Design notes on a minibinder for a DUF6894 protein

The target is a DUF6894 domain-containing protein from Alphaproteobacteria, possibly a single domain of it. Its site combines strand residues, a long loop bearing acidic side chains and one face of a helix.

Target sequence: MPHYHLNIYNGHGDTPDAEGRDFPDQAAAHEQAIAGIRSMLSEEALTGAIDLCGRIEIVADDGAIVAVVPFSDAVAIRSPHPPA

Starting design, 93 residues: SMFESINLSKDDMILGLKIMEEVLEEDPDISLLEFAKRMREKVEAQASGSTMEKLLMAAMQVLNLAKVKGGGSKKALRSVVNNMRRLVKKALQ

Predicted complex (target, then binder):
Amino acid sequence: MPHYHLNIYNGHGDTPDAEGRDFPDQAAAHEQAIAGIRSMLSEEALTGAIDLCGRIEIVADDGAIVAVVPFSDAVAIRSPHPPA
Amino acid sequence: SMFESINLSKDDMILGLKIMEEVLEEDPDISLLEFAKRMREKVEAQASGSTMEKLLMAAMQVLNLAKVKGGGSKKALRSVVNNMRRLVKKALQ
């Protein structure tokens, strides 16, 4: 099973995933990154804010970044901005 | 490591780990929400100024990793804290 590190970069500083974990494939790591972002944003929303300025980088053991998952990829935001 | 990104001293790393382990020992089935509350209470009771701010940030990073690595399960939280214990022991050698 491929081994990936899900490193978090947001407005509260970097949170490196030093240990990583095994995934069945890259798609599974991507799904875990999406789920993790949704969990983080939902908790932040309890305090009255949502900050989409962030990303998770999925990194292989050799240091190669195999995917970049912006927080905005995890959610769909609908704005109530009426046209002028 | 998370402690390196926060620039915690050796003493602060020991204190942070001690507090996290106390919270988990007191309630081994603690939810992430309750872990965050108790971490805040204990850190504010035992630290001040820059140290307090850094330890609160470390607790946030532990919670973020538990959410990302294991979907926010209680098992994921314990795994992240156990890994942190191993990293702190290595840094102190």

The binder meets this site mainly through helix 3, with help from helix 4 and its N-terminal loop. Each candidate is made from, and compared with, the best design so far, here called the working design. All structures and binding effects come from computation, not measurement.

Candidate 1. Lys67Phe is annotated as affinity-preserving in the prediction. In helix 3, Lys67 rests against target Ser39 and Met40 and forms a salt bridge with target Glu43. Phenylalanine gives up the bridge but lies against the same residues, so nonpolar contact may compensate for the charge pair. The change is not kept.

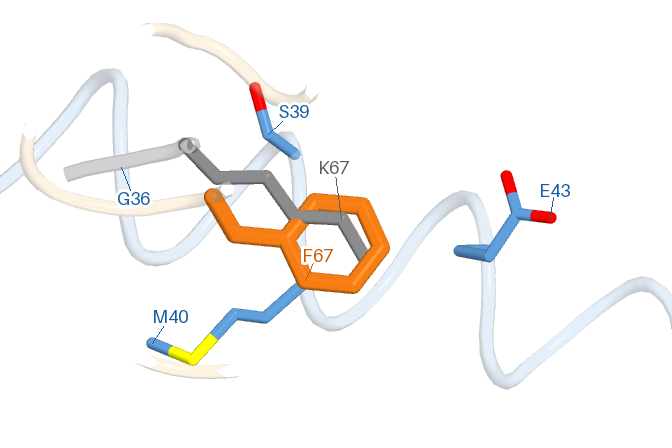
Lys67Phe near target Ser39, Met40 and Glu43, with the old side chain gray, the new one orange and target residues blue. These views use one predicted model apiece and draw its polar contacts as dashes; the text counts only contacts that most of the models share.

Candidate 2. Put simply, Asn64Tyr is predicted to make this binder stick less tightly. Asn64, in helix 3, sits against target Met40. With tyrosine the binder has no reliable placement, perhaps because the ring is too bulky for this spot. Asparagine stays.

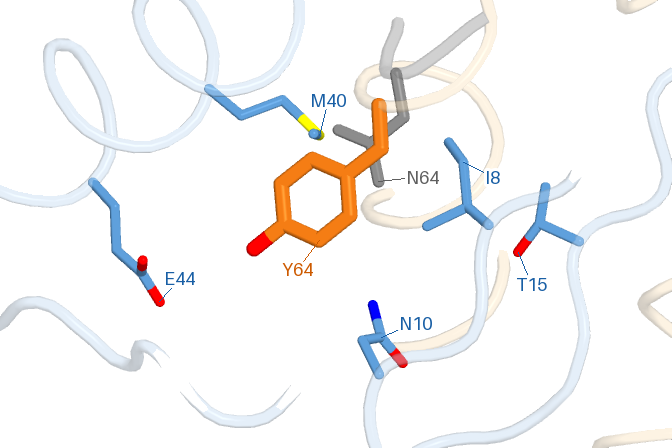
Asn64Tyr with target Ile8, Asn10, Thr15 and Met40.

Candidate 3. My read on Lys69Leu is a probable loss in predicted affinity. Lys69, in helix 3, forms a salt bridge with target Asp17 and a hydrogen bond to the backbone of target Gly20. A leucine side chain can do neither, which plausibly explains why the modelled complex becomes uncertain. Lysine stays.

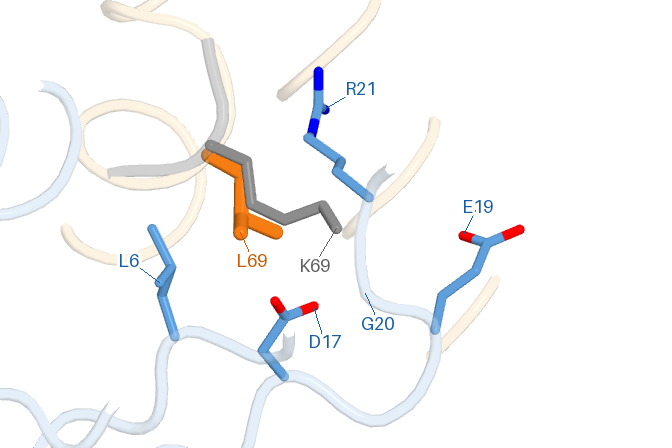
Lys69Leu with target Asp17, Glu19, Gly20 and Arg21.

Candidate 4. The Arg86Lys variant's predicted binding parallels that of the working design. Arg86, in helix 4, forms a salt bridge with target Glu19, and lysine retains the positive charge. The variant's placement is unreliable, however, so the tie does not show that the bridge survives. Arginine stays.

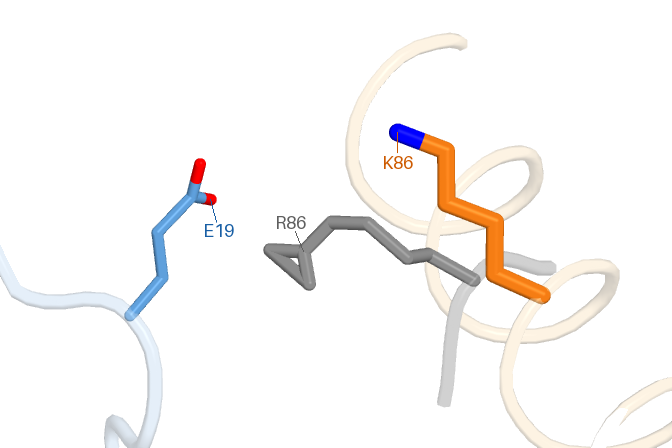
Arg86Lys beside target Glu19.

Candidate 5. Against the working design, Ser1Val with Val68Tyr likely loses on predicted binding. Ser1, at the binder's N-terminus, only grazes target Pro16, whereas Val68 in helix 3 nestles among target Leu6, Ile8, Gly36, Met40 and Ile56. No dependable complex emerges. Tyrosine may overfill that nonpolar pocket, but the effects of the changes cannot be separated. Neither is kept.

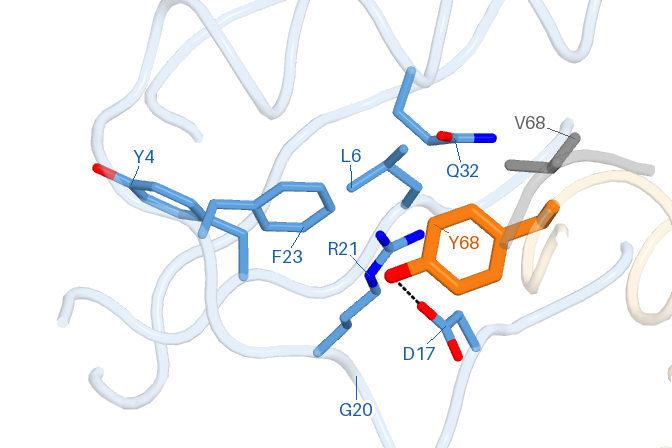
Val68Tyr with target Leu6, Asp17, Arg21 and Gln32.

Candidate 6. As a result of Leu65Val, predicted affinity decreases. Leu65, in helix 3, lies across target Thr15 and Asp17. Valine is shorter and less suited to a helix, and either property could account for the uncertain docking. Leucine stays.

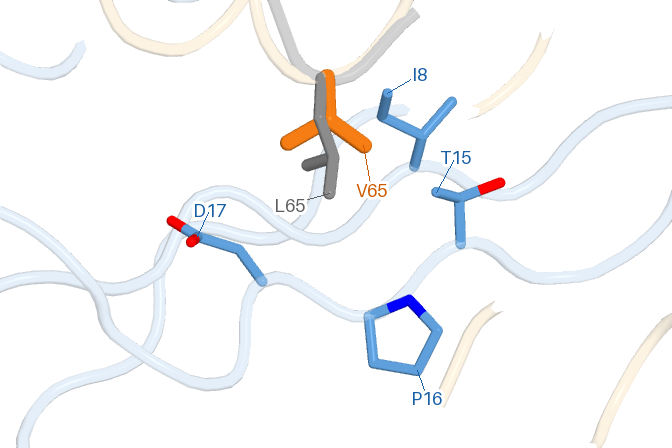
Leu65Val with target Ile8, Thr15, Pro16 and Asp17.

Candidate 7. The variant combining Met57Arg and Gly72Arg is annotated as affinity-enhancing in the prediction. Met57, in helix 3, only brushes target His12, and Gly72 sits in a loop without lasting target contact. Neither arginine engages steadily, and the binder's Val68 and Lys69 lose some packing, so the contacts do not explain the gain. Added positive charge may suit the acidic target. Both changes enter the working design, with neither credited alone.

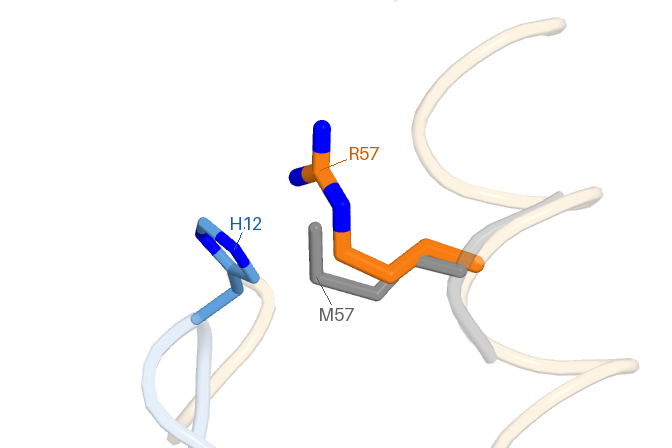
Met57Arg beside target His12.

Candidate 8. Put simply, Gln61Lys with Val68Gln is expected to leave the binder sticking about as before. Both lie in helix 3. Lys61 retains glutamine's hydrogen bond to the backbone of target Asp14 and adds another to that of target His12. Gln68 still touches target Leu6 and Ile8, losing target Gly36 but bonding to the Leu6 backbone. The binder's Lys67 loses its salt bridge, so gains and losses may cancel. Neither change is kept.

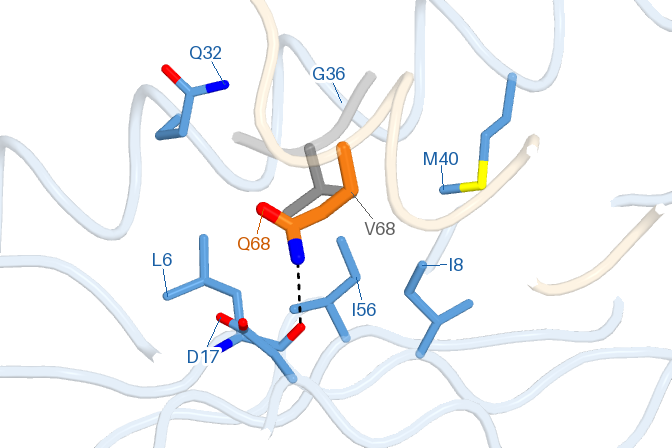
Val68Gln with target Leu6, Ile8, Gln32 and Gly36.

Candidate 9. I read Gln61Thr as probably lowering predicted affinity. Gln61 reaches the backbone of target Asp14 and leans on target Thr15, while the threonine variant finds no convincing placement. Since lysine also makes these contacts, a long polar side chain seems necessary to span the gap. Glutamine stays.

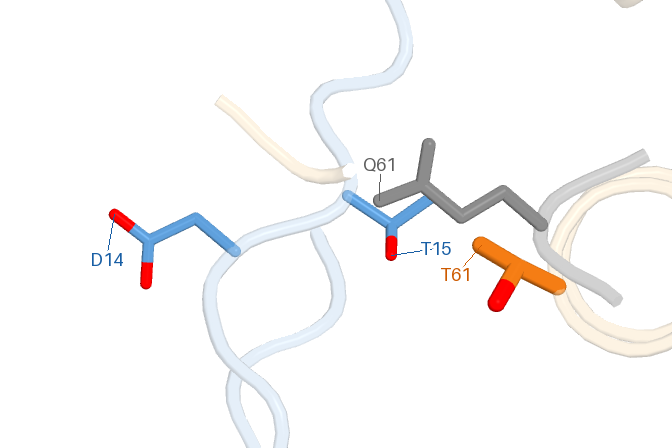
Gln61Thr with target Asp14 and Thr15.

Candidate 10. The Leu63Lys variant's predicted binding far outperforms that of the working design. Leu63, in helix 3, has no lasting target contact, but lysine lies along target Glu43 and forms a salt bridge with it. The binder's Lys67 also gains a hydrogen bond to target Ser39, while its Lys69 loses a bridge to target Glu19. The new charge pair at a previously idle position probably drives the gain. The change is carried forward.

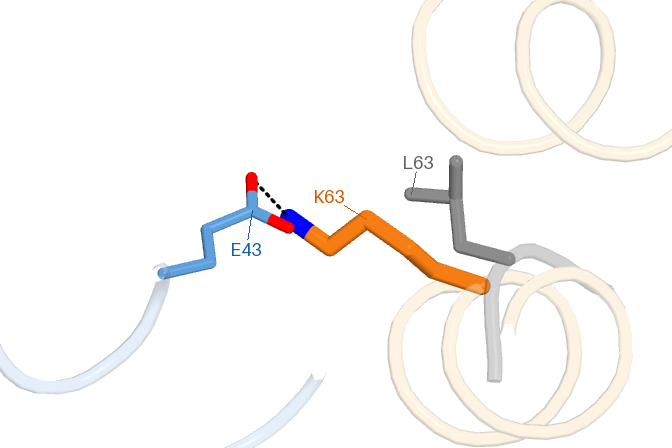
Leu63Lys beside target Glu43.

Candidate 11. Against the working design, Lys75Asn likely ties on predicted binding. Lys75, in helix 4, only skims target Glu19, and asparagine hydrogen-bonds to it. The binder's Lys69 regains its bridge to that glutamate while its Ser79 loses a hydrogen bond there, suggesting an exchange of partners with little net benefit. Lysine stays.

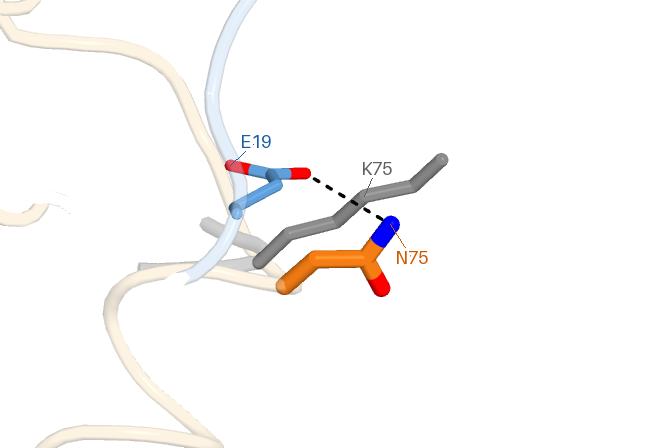
Lys75Asn beside target Glu19.

Candidate 12. With Ala76Arg, predicted affinity falls sharply. Ala76, in helix 4, makes only glancing contact with target Glu19. Although arginine offers a complementary charge, the binder no longer docks reliably, so there may be too little room for it. Alanine stays.

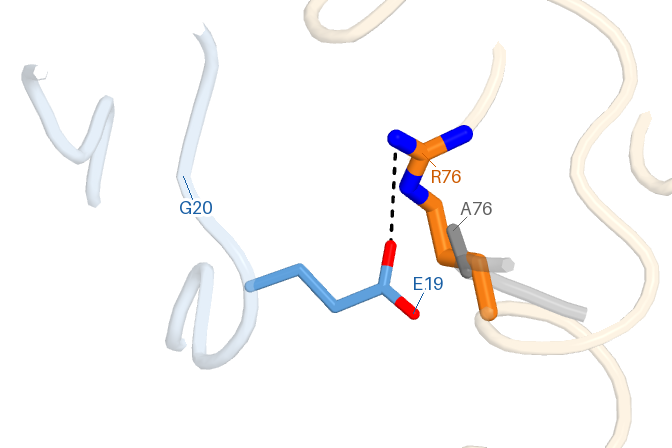
Ala76Arg with target Glu19 and Gly20.

Candidate 13. Lys75Leu is annotated as affinity-preserving in the model. Like lysine, leucine hardly meets target Glu19. With charged, polar and nonpolar residues all faring alike, this helix 4 position appears to contribute little. The change is not kept.

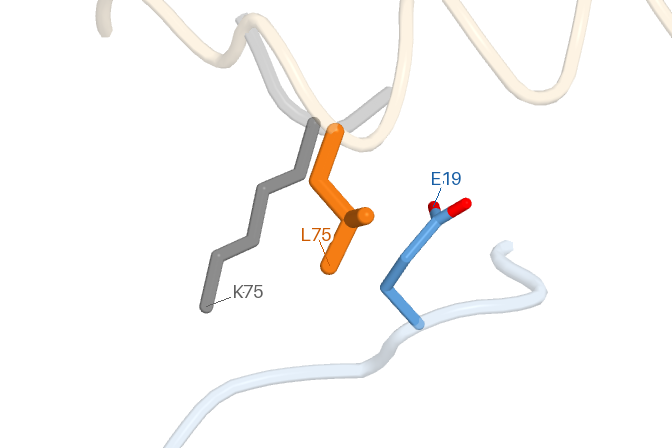
Lys75Leu beside target Glu19.

Candidate 14. In short, Ala76Glu is predicted to loosen the binder's hold. Where alanine scarcely reaches the target, glutamate hydrogen-bonds to the backbone of target Ala18 and Glu19, but it brings negative charge close to target Asp17 and Glu19. Repulsion may outweigh the new bonds, and since arginine also loses here, size probably matters too. Alanine stays.

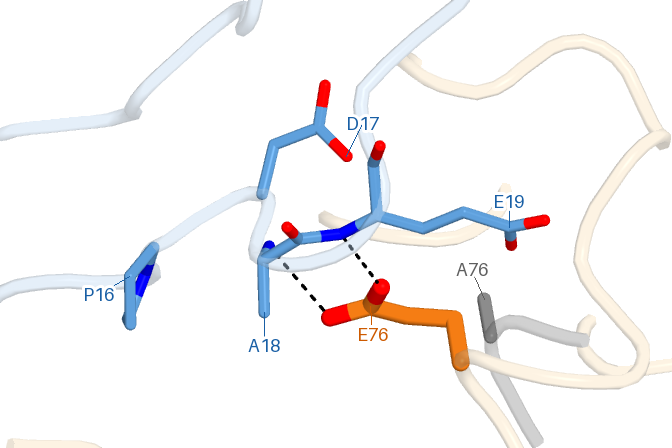
Ala76Glu with target Asp17, Ala18 and Glu19.

Candidate 15. My read on Asn64Asp is probably a large gain in predicted affinity. Aspartate keeps asparagine's contact with target Met40 and adds hydrogen bonds to target Asn10 and His12. The binder's Arg57 and Gln61 also settle against that histidine. A carboxylate is a strong hydrogen-bond acceptor, and here it seems to secure the target loop without adding bulk. The change joins the working design.

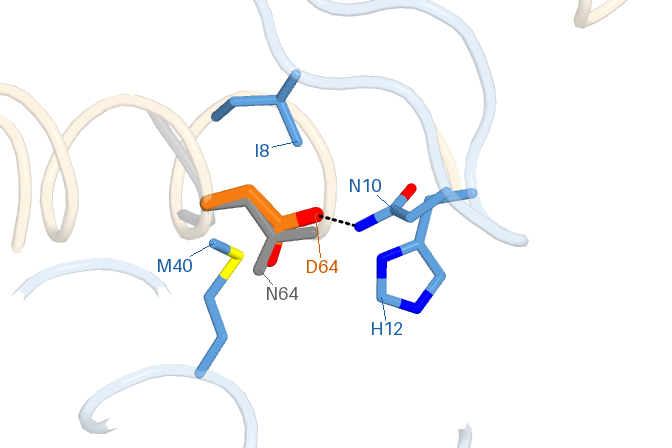
Asn64Asp with target Asn10, His12 and Met40.

Candidate 16. The variant with Arg57Lys and Val68Ile roughly matches the working design in predicted binding. Arg57 now touches target His12 and hydrogen-bonds to its backbone, whereas lysine only grazes it. Ile68 retains valine's contacts with target Leu6 and Ile8 and extends to target Asp17. These shifts may offset each other, or both may be minor. Neither change is kept.

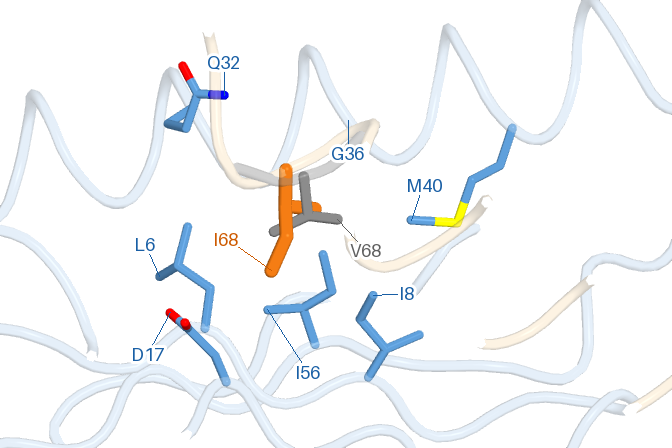
Val68Ile with target Leu6, Ile8, Asp17 and Gln32.

Candidate 17. Against the working design, Leu65Tyr likely loses on modelled binding. Tyrosine covers target Thr15 and Asp17 as leucine does and adds a hydrogen bond to the latter. However, the binder's Lys69 stops lying against target Asp17, and its Ser79 loses the bond to target Glu19. The ring may disturb its neighbours and, given the valine result, leucine seems the best fit of those tried. Leucine stays.

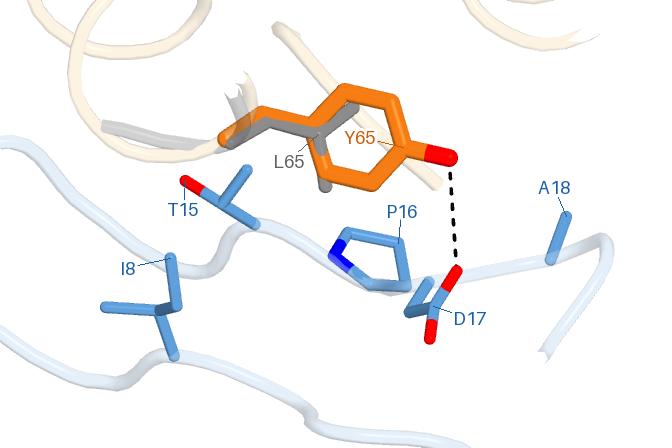
Leu65Tyr with target Thr15, Pro16 and Asp17.

Candidate 18. As a result of Asp64Thr, predicted affinity decreases steeply. Threonine still touches target Met40 but lacks aspartate's hydrogen bonds to target Asn10 and His12, and the binder's Arg57 also lets go of that histidine. Asparagine lacks those bonds too, which points to the carboxylate as the useful feature. Aspartate stays.

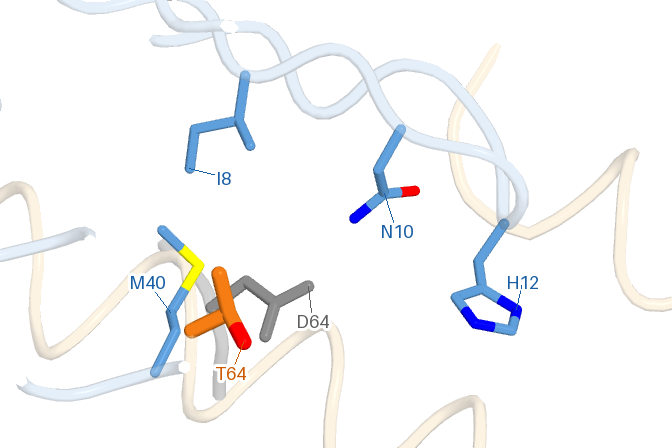
Asp64Thr with target Asn10, His12 and Met40.

The best design overall is candidate 15, which carries Met57Arg, Leu63Lys, Asn64Asp and Gly72Arg. It is predicted to bind far better than the starting design, with a confidently modelled interface.

Final design: SMFESINLSKDDMILGLKIMEEVLEEDPDISLLEFAKRMREKVEAQASGSTMEKLLRAAMQVKDLAKVKGGRSKKALRSVVNNMRRLVKKALQ

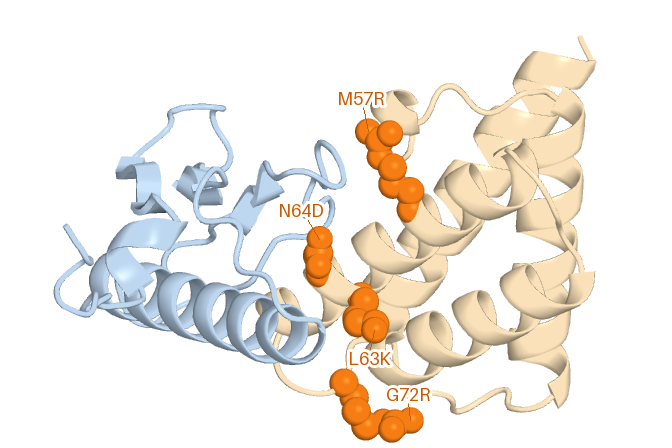
The final complex, with the target pale blue, the binder pale orange and side chains that differ from the start as orange spheres.

For this target, the predictions favor an interface carried by helix 3. The clearest preferences are lysine at binder position 63, paired with target Glu43, and aspartate at 64, bonded to target Asn10 and His12. Along the target loop they favor a long polar side chain at 61, leucine at 65, and lysine at 69 to meet target Asp17. Position 68 faces target Leu6 and Ile8 and suits valine, with isoleucine and glutamine tolerated in paired changes. Arginines at 57 and 72 help as a pair, while 67 and 75 accept some variety.

The predictions disfavor tyrosine at 64, 65 and possibly 68, short branched residues at 61, 64 and 65, and leucine at 69. Position 76 is best left as small as alanine, since long side chains of either charge lower predicted affinity there.